Editing an antibody Fv against an anaerobic dehydrogenase

The starting design is an antibody Fv that sits across strands and loops of its target, an anaerobic dehydrogenase or possibly one domain of it. All structures here are modelled, so every effect on binding is a prediction, not a measurement.

Target sequence: MAEFTKVSKVLLESNGIYFIECPGCKTLHPLHVGQHHKVRWDFDGNLEKPTFSPSLMVNGGHSSQCHSFIRNGQIQFLSDCHHALAGQTVDLPEVEEL

Starting design: VH: EVQLQESGPSLVKPSQTLSLTCSVTGDVDEYDVWSWIRKFPGNKLEYMGYINFEGKTYYHPSLKSRISITRDTSKNQYYLQLNSVTTEDTATYYCASEIKMVWGAGTTVTVSS VL: DIVLTQSPATLSVTPGDSVSLSCRASQSLGFSLHWYQQKSHESPRLLIKYVFLRKSGIPSRFSGSGSGTDFTLSINSVETEDFGMYFCQQTGQYPETFGGGTKLEIK

Predicted starting complex, target first:
Amino acid sequence: MAEFTKVSKVLLESNGIYFIECPGCKTLHPLHVGQHHKVRWDFDGNLEKPTFSPSLMVNGGHSSQCHSFIRNGQIQFLSDCHHALAGQTVDLPEVEEL
Amino acid sequence: EVQLQESGPSLVKPSQTLSLTCSVTGDVDEYDVWSWIRKFPGNKLEYMGYINFEGKTYYHPSLKSRISITRDTSKNQYYLQLNSVTTEDTATYYCASEIKMVWGAGTTVTVSS
Amino acid sequence: DIVLTQSPATLSVTPGDSVSLSCRASQSLGFSLHWYQQKSHESPRLLIKYVFLRKSGIPSRFSGSGSGTDFTLSINSVETEDFGMYFCQQTGQYPETFGGGTKLEIK
């Protein structure tokens, strides 16, 4: 069983990787912040209203493409997303129970 | 929380258009995504499509020539039309909020002459 | 389309038993796998989203696990209100698809 910790209302963490719920893709997106990963994000340390930089691209070029910014506790979907929330900004979903 | 209720005729003749209404009450997000799902006899489920807050739609490829999903946001109502029905369209039809992951109780439609 | 295969089709148990329900996907899903319960003439009820996240209000005896193509819903100490249909859903690829269900029934 994967060991996940709820570190705020909107963030999960496992083995130094942060995760958010994505309401557009209906999945979890990982955000690596450690130096031991070639693809990593700068995290502002705000667990309740996080900002990760730069943008997050998941499945680029595929039918499930999701492209977003995570800023101040919100997910800002770019118009090139291949899901129903393309072009929208919504609050990060609150994490359910573990 | 949000509540969804499907309504429409329980019996439709072959070659006619099936028209259903999803009425939504409660804590309705203006940016939600509304979908239609159907359950055939034998418990097979099929995702039919969605409409988003801008009116953009997605339709299952097998239905795209016959399906229309529309809305009236002033009434919080979402509509399914399925043209040229056959007996194979007999199913229980559900609407759902994709963001909240909540479904209605469903309405059973029989297609029979 | 991604095929979800649930097993067993029917699971007969006595209240107090612990059970596991299987969902297998035709391709890897990551976290895009969810579990629902549906009782006769009721709305499907979300139990577990993203493989392991229990929906608020769902009893802790329900848990989800798995990865890749193999996923499990576990019920520790089945209660009488748990009998009904259980199905999995994938959201990793359009069209979204569902498993054929497992009926949990009293022995």

Binder residues carry H: for the heavy chain or L: for the light chain, and target residues have no prefix. Numbering runs sequentially along each chain shown.

The heavy chain meets A84, L85 and Q88. The light chain covers a hydrophobic patch around F4 and L28 and sets basic side chains against the acidic E21, E96 and E97. Both chains form salt bridges with K26, through H:E98 and L:E96. Each mutant is made from the best design so far, the incumbent, and compared with it.

1. In CDR-L2, L:Y50 lies against E21, K26, T27 and L28, and L:F52 against F4, L28 and L98. L:R54 forms a salt bridge with E97 and hydrogen bonds to the backbone of E97 and L98. Do L:Y50Q, L:F52L and L:R54V together improve predicted binding? No, they make it far worse. The glutamine hydrogen bonds to the K26 backbone but loses E21, the leucine keeps only F4, and the valine merely grazes E96 and E97. Lost packing and charge pairing probably outweigh the gains, though no single edit can be blamed.

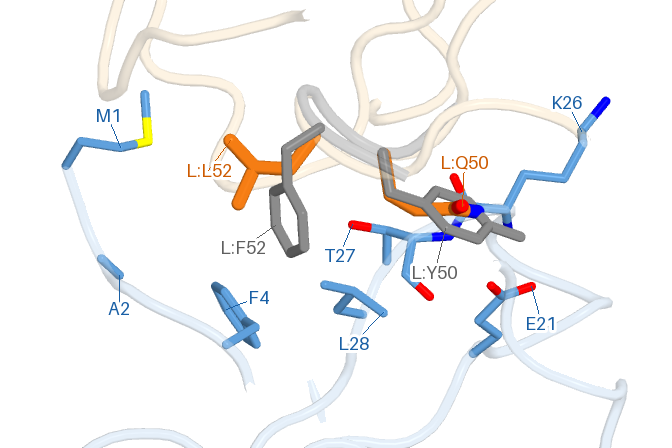
L:Y50Q and L:F52L near F4, E21, K26, T27 and L28, with old side chains gray, new ones orange and target residues blue. Throughout, dashed lines are the polar contacts of just the one model drawn; only those that persist from model to model count as bonds in the text.

2. H:Y50, in CDR-H2, rests against A84. Does H:Y50S weaken or strengthen predicted binding? It weakens it greatly. The mutant cannot be placed reliably on the target, so its contacts are unknown. Serine may be too small to fill the space that the ring occupies beside the alanine.

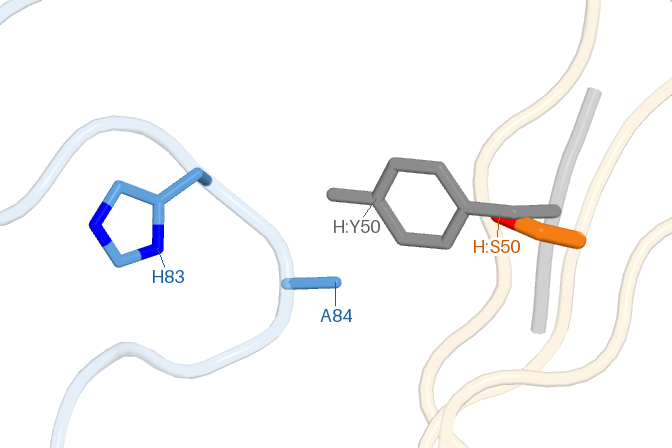
H:Y50S beside H83 and A84.

3. L:F52 touches F4, L28 and L98. Ranking L:F52I against the incumbent, which is predicted to bind more strongly? Neither; they look equivalent, and the incumbent stays. Isoleucine reaches only F4, and H:I99 loses its contact with L85. A hydrophobic side chain against F4 may be most of what this position needs.

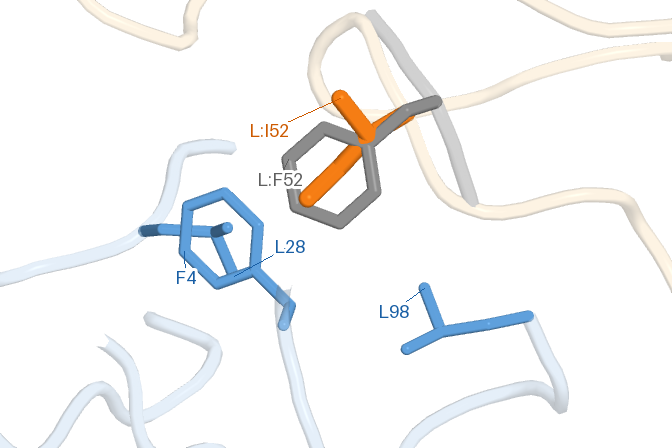
L:F52I with F4, L28 and L98.

4. L:R54 pairs with the charge of E97 and bonds to the backbone of E97 and L98. Is the L:R54Y mutant predicted to bind more strongly? No, it appears to bind more weakly. Tyrosine leans on L98 in place of those polar links, and the framework residue L:K49 loses its salt bridge with E96. A neutral ring seems a poor substitute for a positive charge at the target's acidic end.

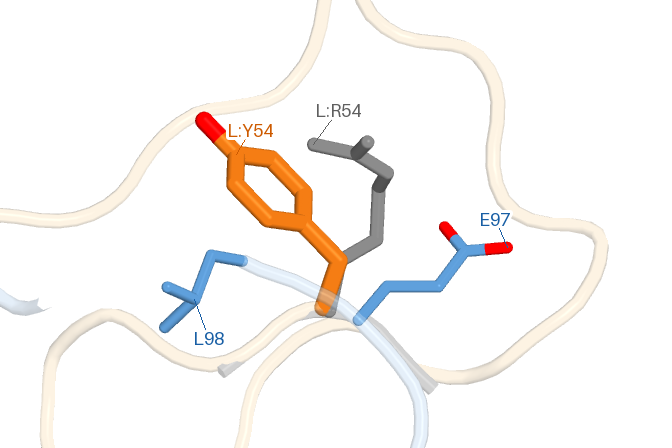
L:R54Y beside E97 and L98.

5. H:Y31, in CDR-H1, lies against Q88. In your opinion, does H:Y31E push predicted affinity up or down? Down, and a long way. No dependable bound arrangement emerges, so contacts cannot explain the drop. One possibility is that a negative charge is unwelcome near this part of the target, which includes D91.

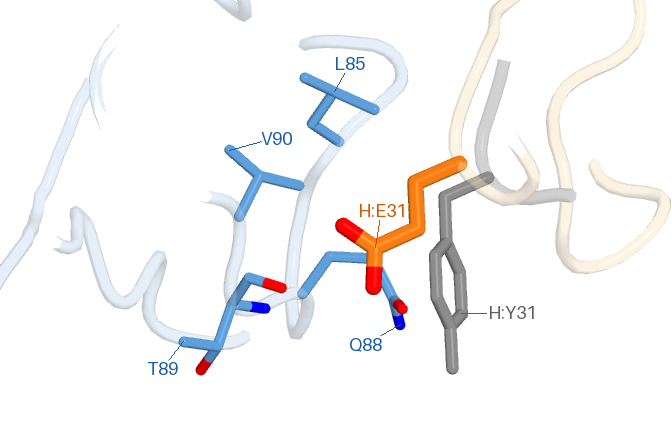
H:Y31E laid onto the incumbent's pose, with L85, Q88, T89 and V90.

6. H:Y50 touches A84, L:R54 holds E97 and L98, and L:Y94 in CDR-L3 touches H83. True or false: combining H:Y50R, L:R54E and L:Y94F changes predicted binding very little? False; it deteriorates sharply. The mutant's placement is too uncertain to show contacts. Reversing the charge beside E97 could cause repulsion, and losing the ring at A84 could cost packing, but these effects cannot be separated.

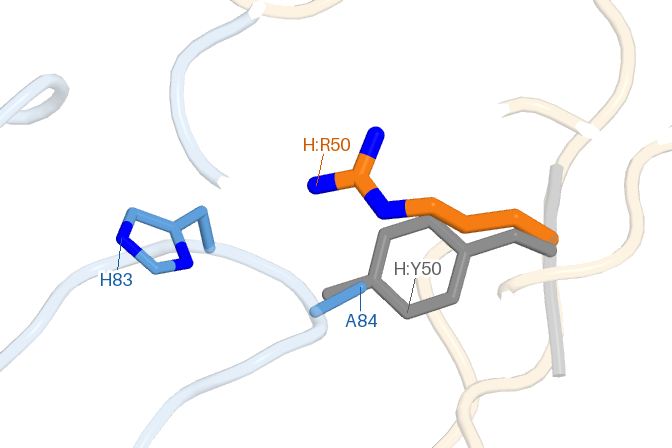
H:Y50R laid onto the incumbent's pose, with H83 and A84.

7. L:K55, in CDR-L2, forms a salt bridge with E96. Does L:K55R improve predicted binding? Yes, and this mutant becomes the incumbent. Arginine makes the same salt bridge, so the contacts alone do not explain the gain. Its longer reach and broad guanidinium group may meet the carboxylate with better geometry.

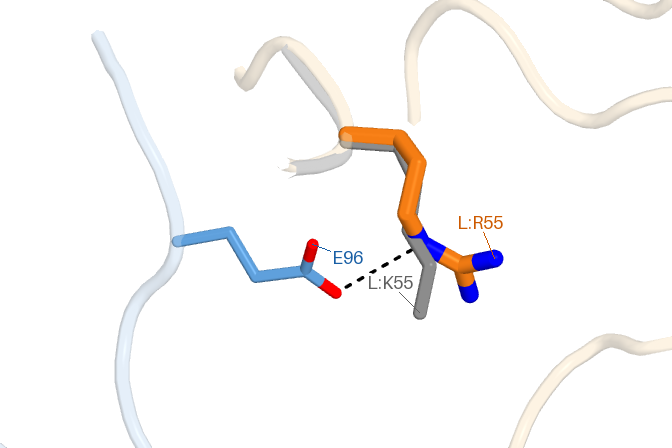
L:K55R beside the target's E96.

8. The binder's L:E96, in CDR-L3, forms a salt bridge with K26. Does L:E96D weaken or strengthen predicted binding? It weakens it. The bridge survives, leaving no lost contact to account for the result. Aspartate is one methylene shorter and may reach the lysine less comfortably.

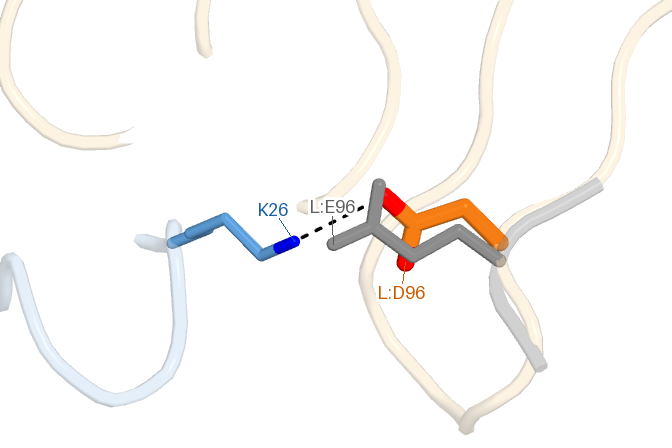
L:E96D beside K26.

9. In the incumbent, H:Y31 touches Q88 and V90, L:F52 touches F4, L28 and L98, and its neighbour L:L53 touches L12 and L98. Which is predicted to bind more strongly, the incumbent or a mutant with H:Y31H, L:F52M and L:L53V? Neither; they look comparable, and the edits are not kept. Histidine retains V90, methionine retains F4, valine meets E96 instead, and L:R54 adds packing against E97. The edits may each be mild, or their gains and losses may cancel.

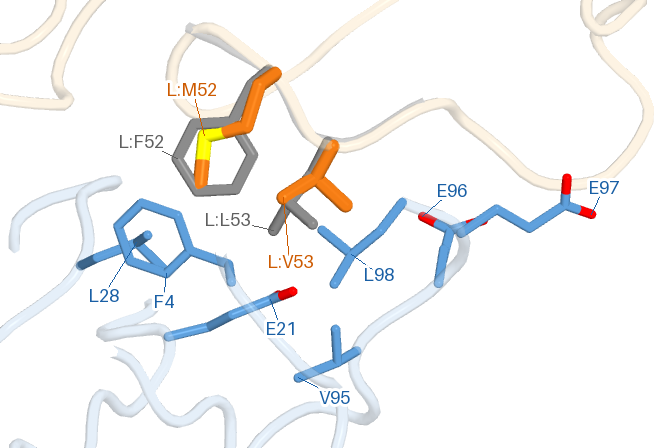
L:L53V and L:F52M with F4, L28, V95, E96, E97 and L98.

10. H:V33, in CDR-H1, nestles against A84 and L85. Would you expect H:V33T to push affinity up or down? Down, steeply, in the prediction. Threonine keeps A84 but loses L85. It is close to valine in shape, so the likely cost is a hydroxyl replacing a methyl against a nonpolar surface.

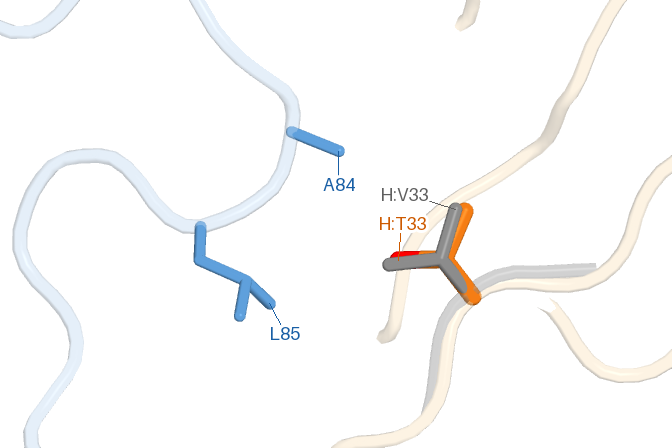
H:V33T beside A84 and L85.

11. L:Y50 lies against the strand residues E21, K26, T27 and L28. Is it true or false that L:Y50W leaves predicted binding much as it is in the incumbent? False; it becomes far worse. The mutant has no trustworthy modelled position on the target. The larger indole ring may not fit a site that encloses tyrosine closely.

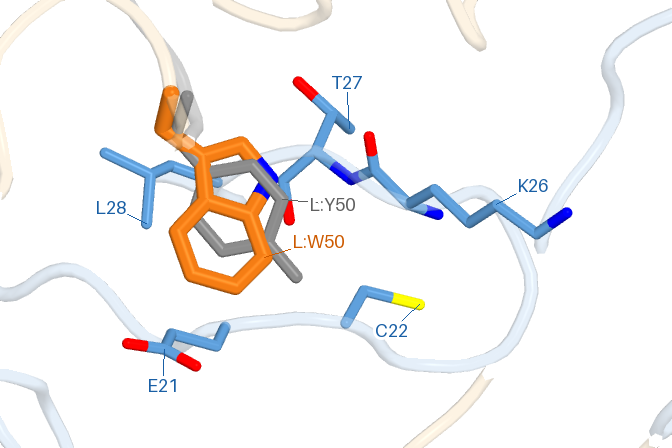
L:Y50W with E21, C22, K26, T27 and L28.

12. H:Y31 rests on Q88 and V90. Does H:Y31R improve predicted binding? No, it makes it worse. Arginine trades that packing for a hydrogen bond to the T89 backbone. Since glutamate also fares badly here, the position may dislike either charge, perhaps because a charged group sheds water without finding an opposite charge.

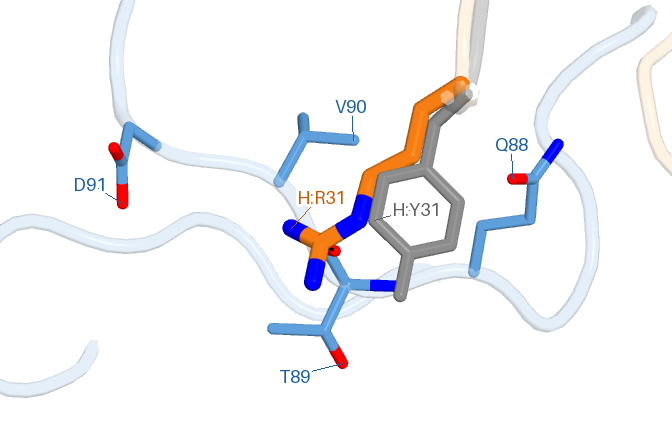
H:Y31R with Q88, T89, V90 and D91.

13. H:F53, in CDR-H2, touches Q88. Does H:F53P weaken or strengthen predicted binding? It strengthens it, and the edit joins L:K55R in the incumbent. Proline touches L85 as well as Q88. Across the interface, L:S32 and L:K49 gain hydrogen bonds to the backbone of K26 and E94 respectively, and L:F52 reaches L12. Proline may stiffen its loop and let the whole Fv settle more snugly.

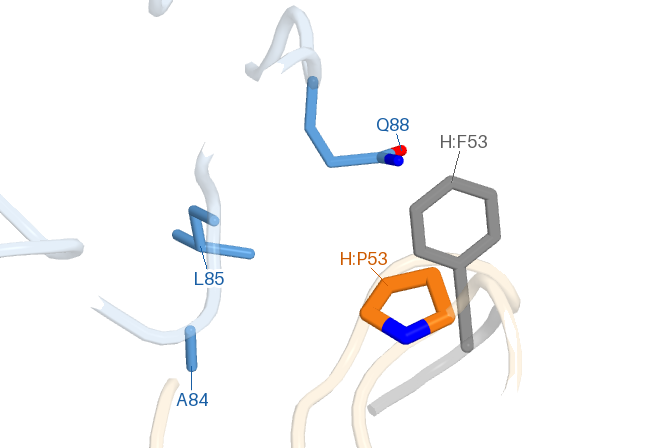
H:F53P with A84, L85 and Q88.

14. L:L53 now sits among L12, V95 and L98. Between the L:L53F mutant and the incumbent, which is predicted to bind more strongly? The incumbent, by a wide margin. The ring keeps L12 but exchanges V95 and L98 for F4, L28 and E96. L:Y50 gains a hydrogen bond to E21 and L:F52 meets A2, yet the light-chain contacts that came with H:F53P disappear. The extra bulk probably shifts the light chain out of its close fit.

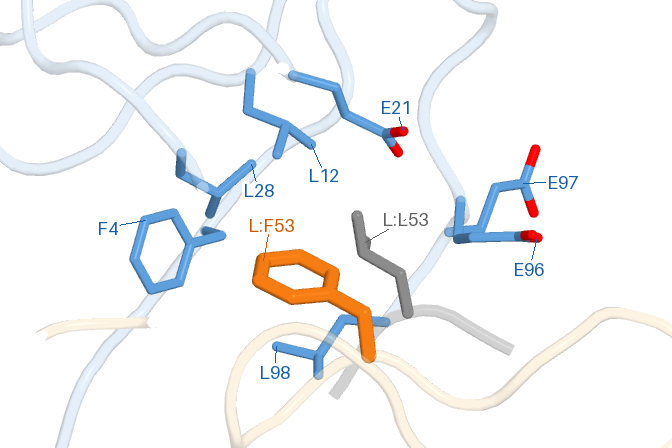
L:L53F with F4, L12, L28, E96 and L98.

15. In the incumbent, H:Y31 touches V90, H:E54 in CDR-H2 hydrogen bonds to Q88, and H:I99 in CDR-H3 touches L85. Is a mutant with H:Y31S, H:E54K and H:I99L predicted to bind more strongly? Yes, it appears stronger and becomes the incumbent. Serine and lysine only brush the region around Q88, while leucine meets P23. L:E96 adds packing against K26, and H:P53 loses L85. A better fit near P23 and K26 could help, as could a more positive binder facing an acidic target, but no edit can be credited alone.

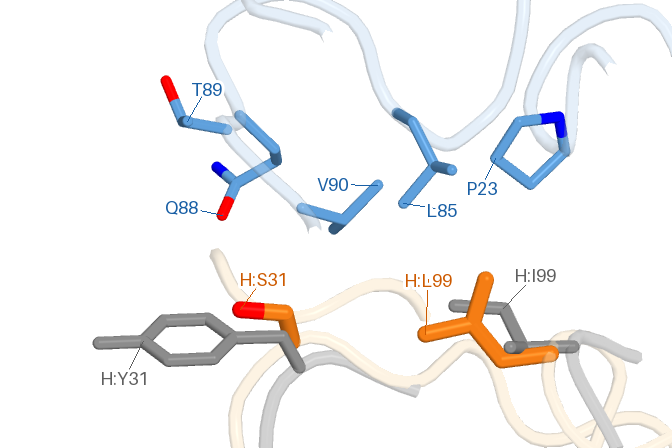
H:Y31S and H:I99L with P23, L85, Q88, T89 and V90.

The best design overall carries L:K55R, H:F53P, H:Y31S, H:E54K and H:I99L. It is predicted to bind far better than the starting design, and its interface is modelled with confidence.

Final design: VH: EVQLQESGPSLVKPSQTLSLTCSVTGDVDESDVWSWIRKFPGNKLEYMGYINPKGKTYYHPSLKSRISITRDTSKNQYYLQLNSVTTEDTATYYCASELKMVWGAGTTVTVSS VL: DIVLTQSPATLSVTPGDSVSLSCRASQSLGFSLHWYQQKSHESPRLLIKYVFLRRSGIPSRFSGSGSGTDFTLSINSVETEDFGMYFCQQTGQYPETFGGGTKLEIK

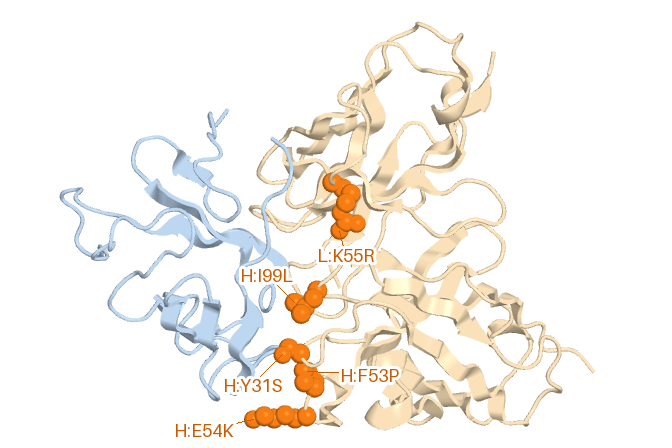
The whole final complex, with the target pale blue, the binder pale orange and the side chains that differ from the start as orange spheres.

The predictions favor a binder that answers this target's charges. Basic side chains at L:49, L:54 and L:55 meet E21, E96 and E97, with arginine preferred to tyrosine at L:54 and to lysine at L:55. Glutamates at H:98 and L:96 hold K26, and the shorter aspartate does less well at L:96.

They also favor closely fitted packing. Around A84 and L85, that means nonpolar valine at H:33, tyrosine at H:50 and proline at H:53. On the light chain it means tyrosine at L:50 and leucine at L:53, while L:52 accepts either phenylalanine or isoleucine against F4. Serine at H:31, lysine at H:54 and leucine at H:99 are supported only as a set.

The changes to avoid, on these predictions, are a charge at H:31, a hydroxyl at H:33, a small side chain at H:50, loss of the positive charge at L:54, and extra bulk at L:50 or L:53.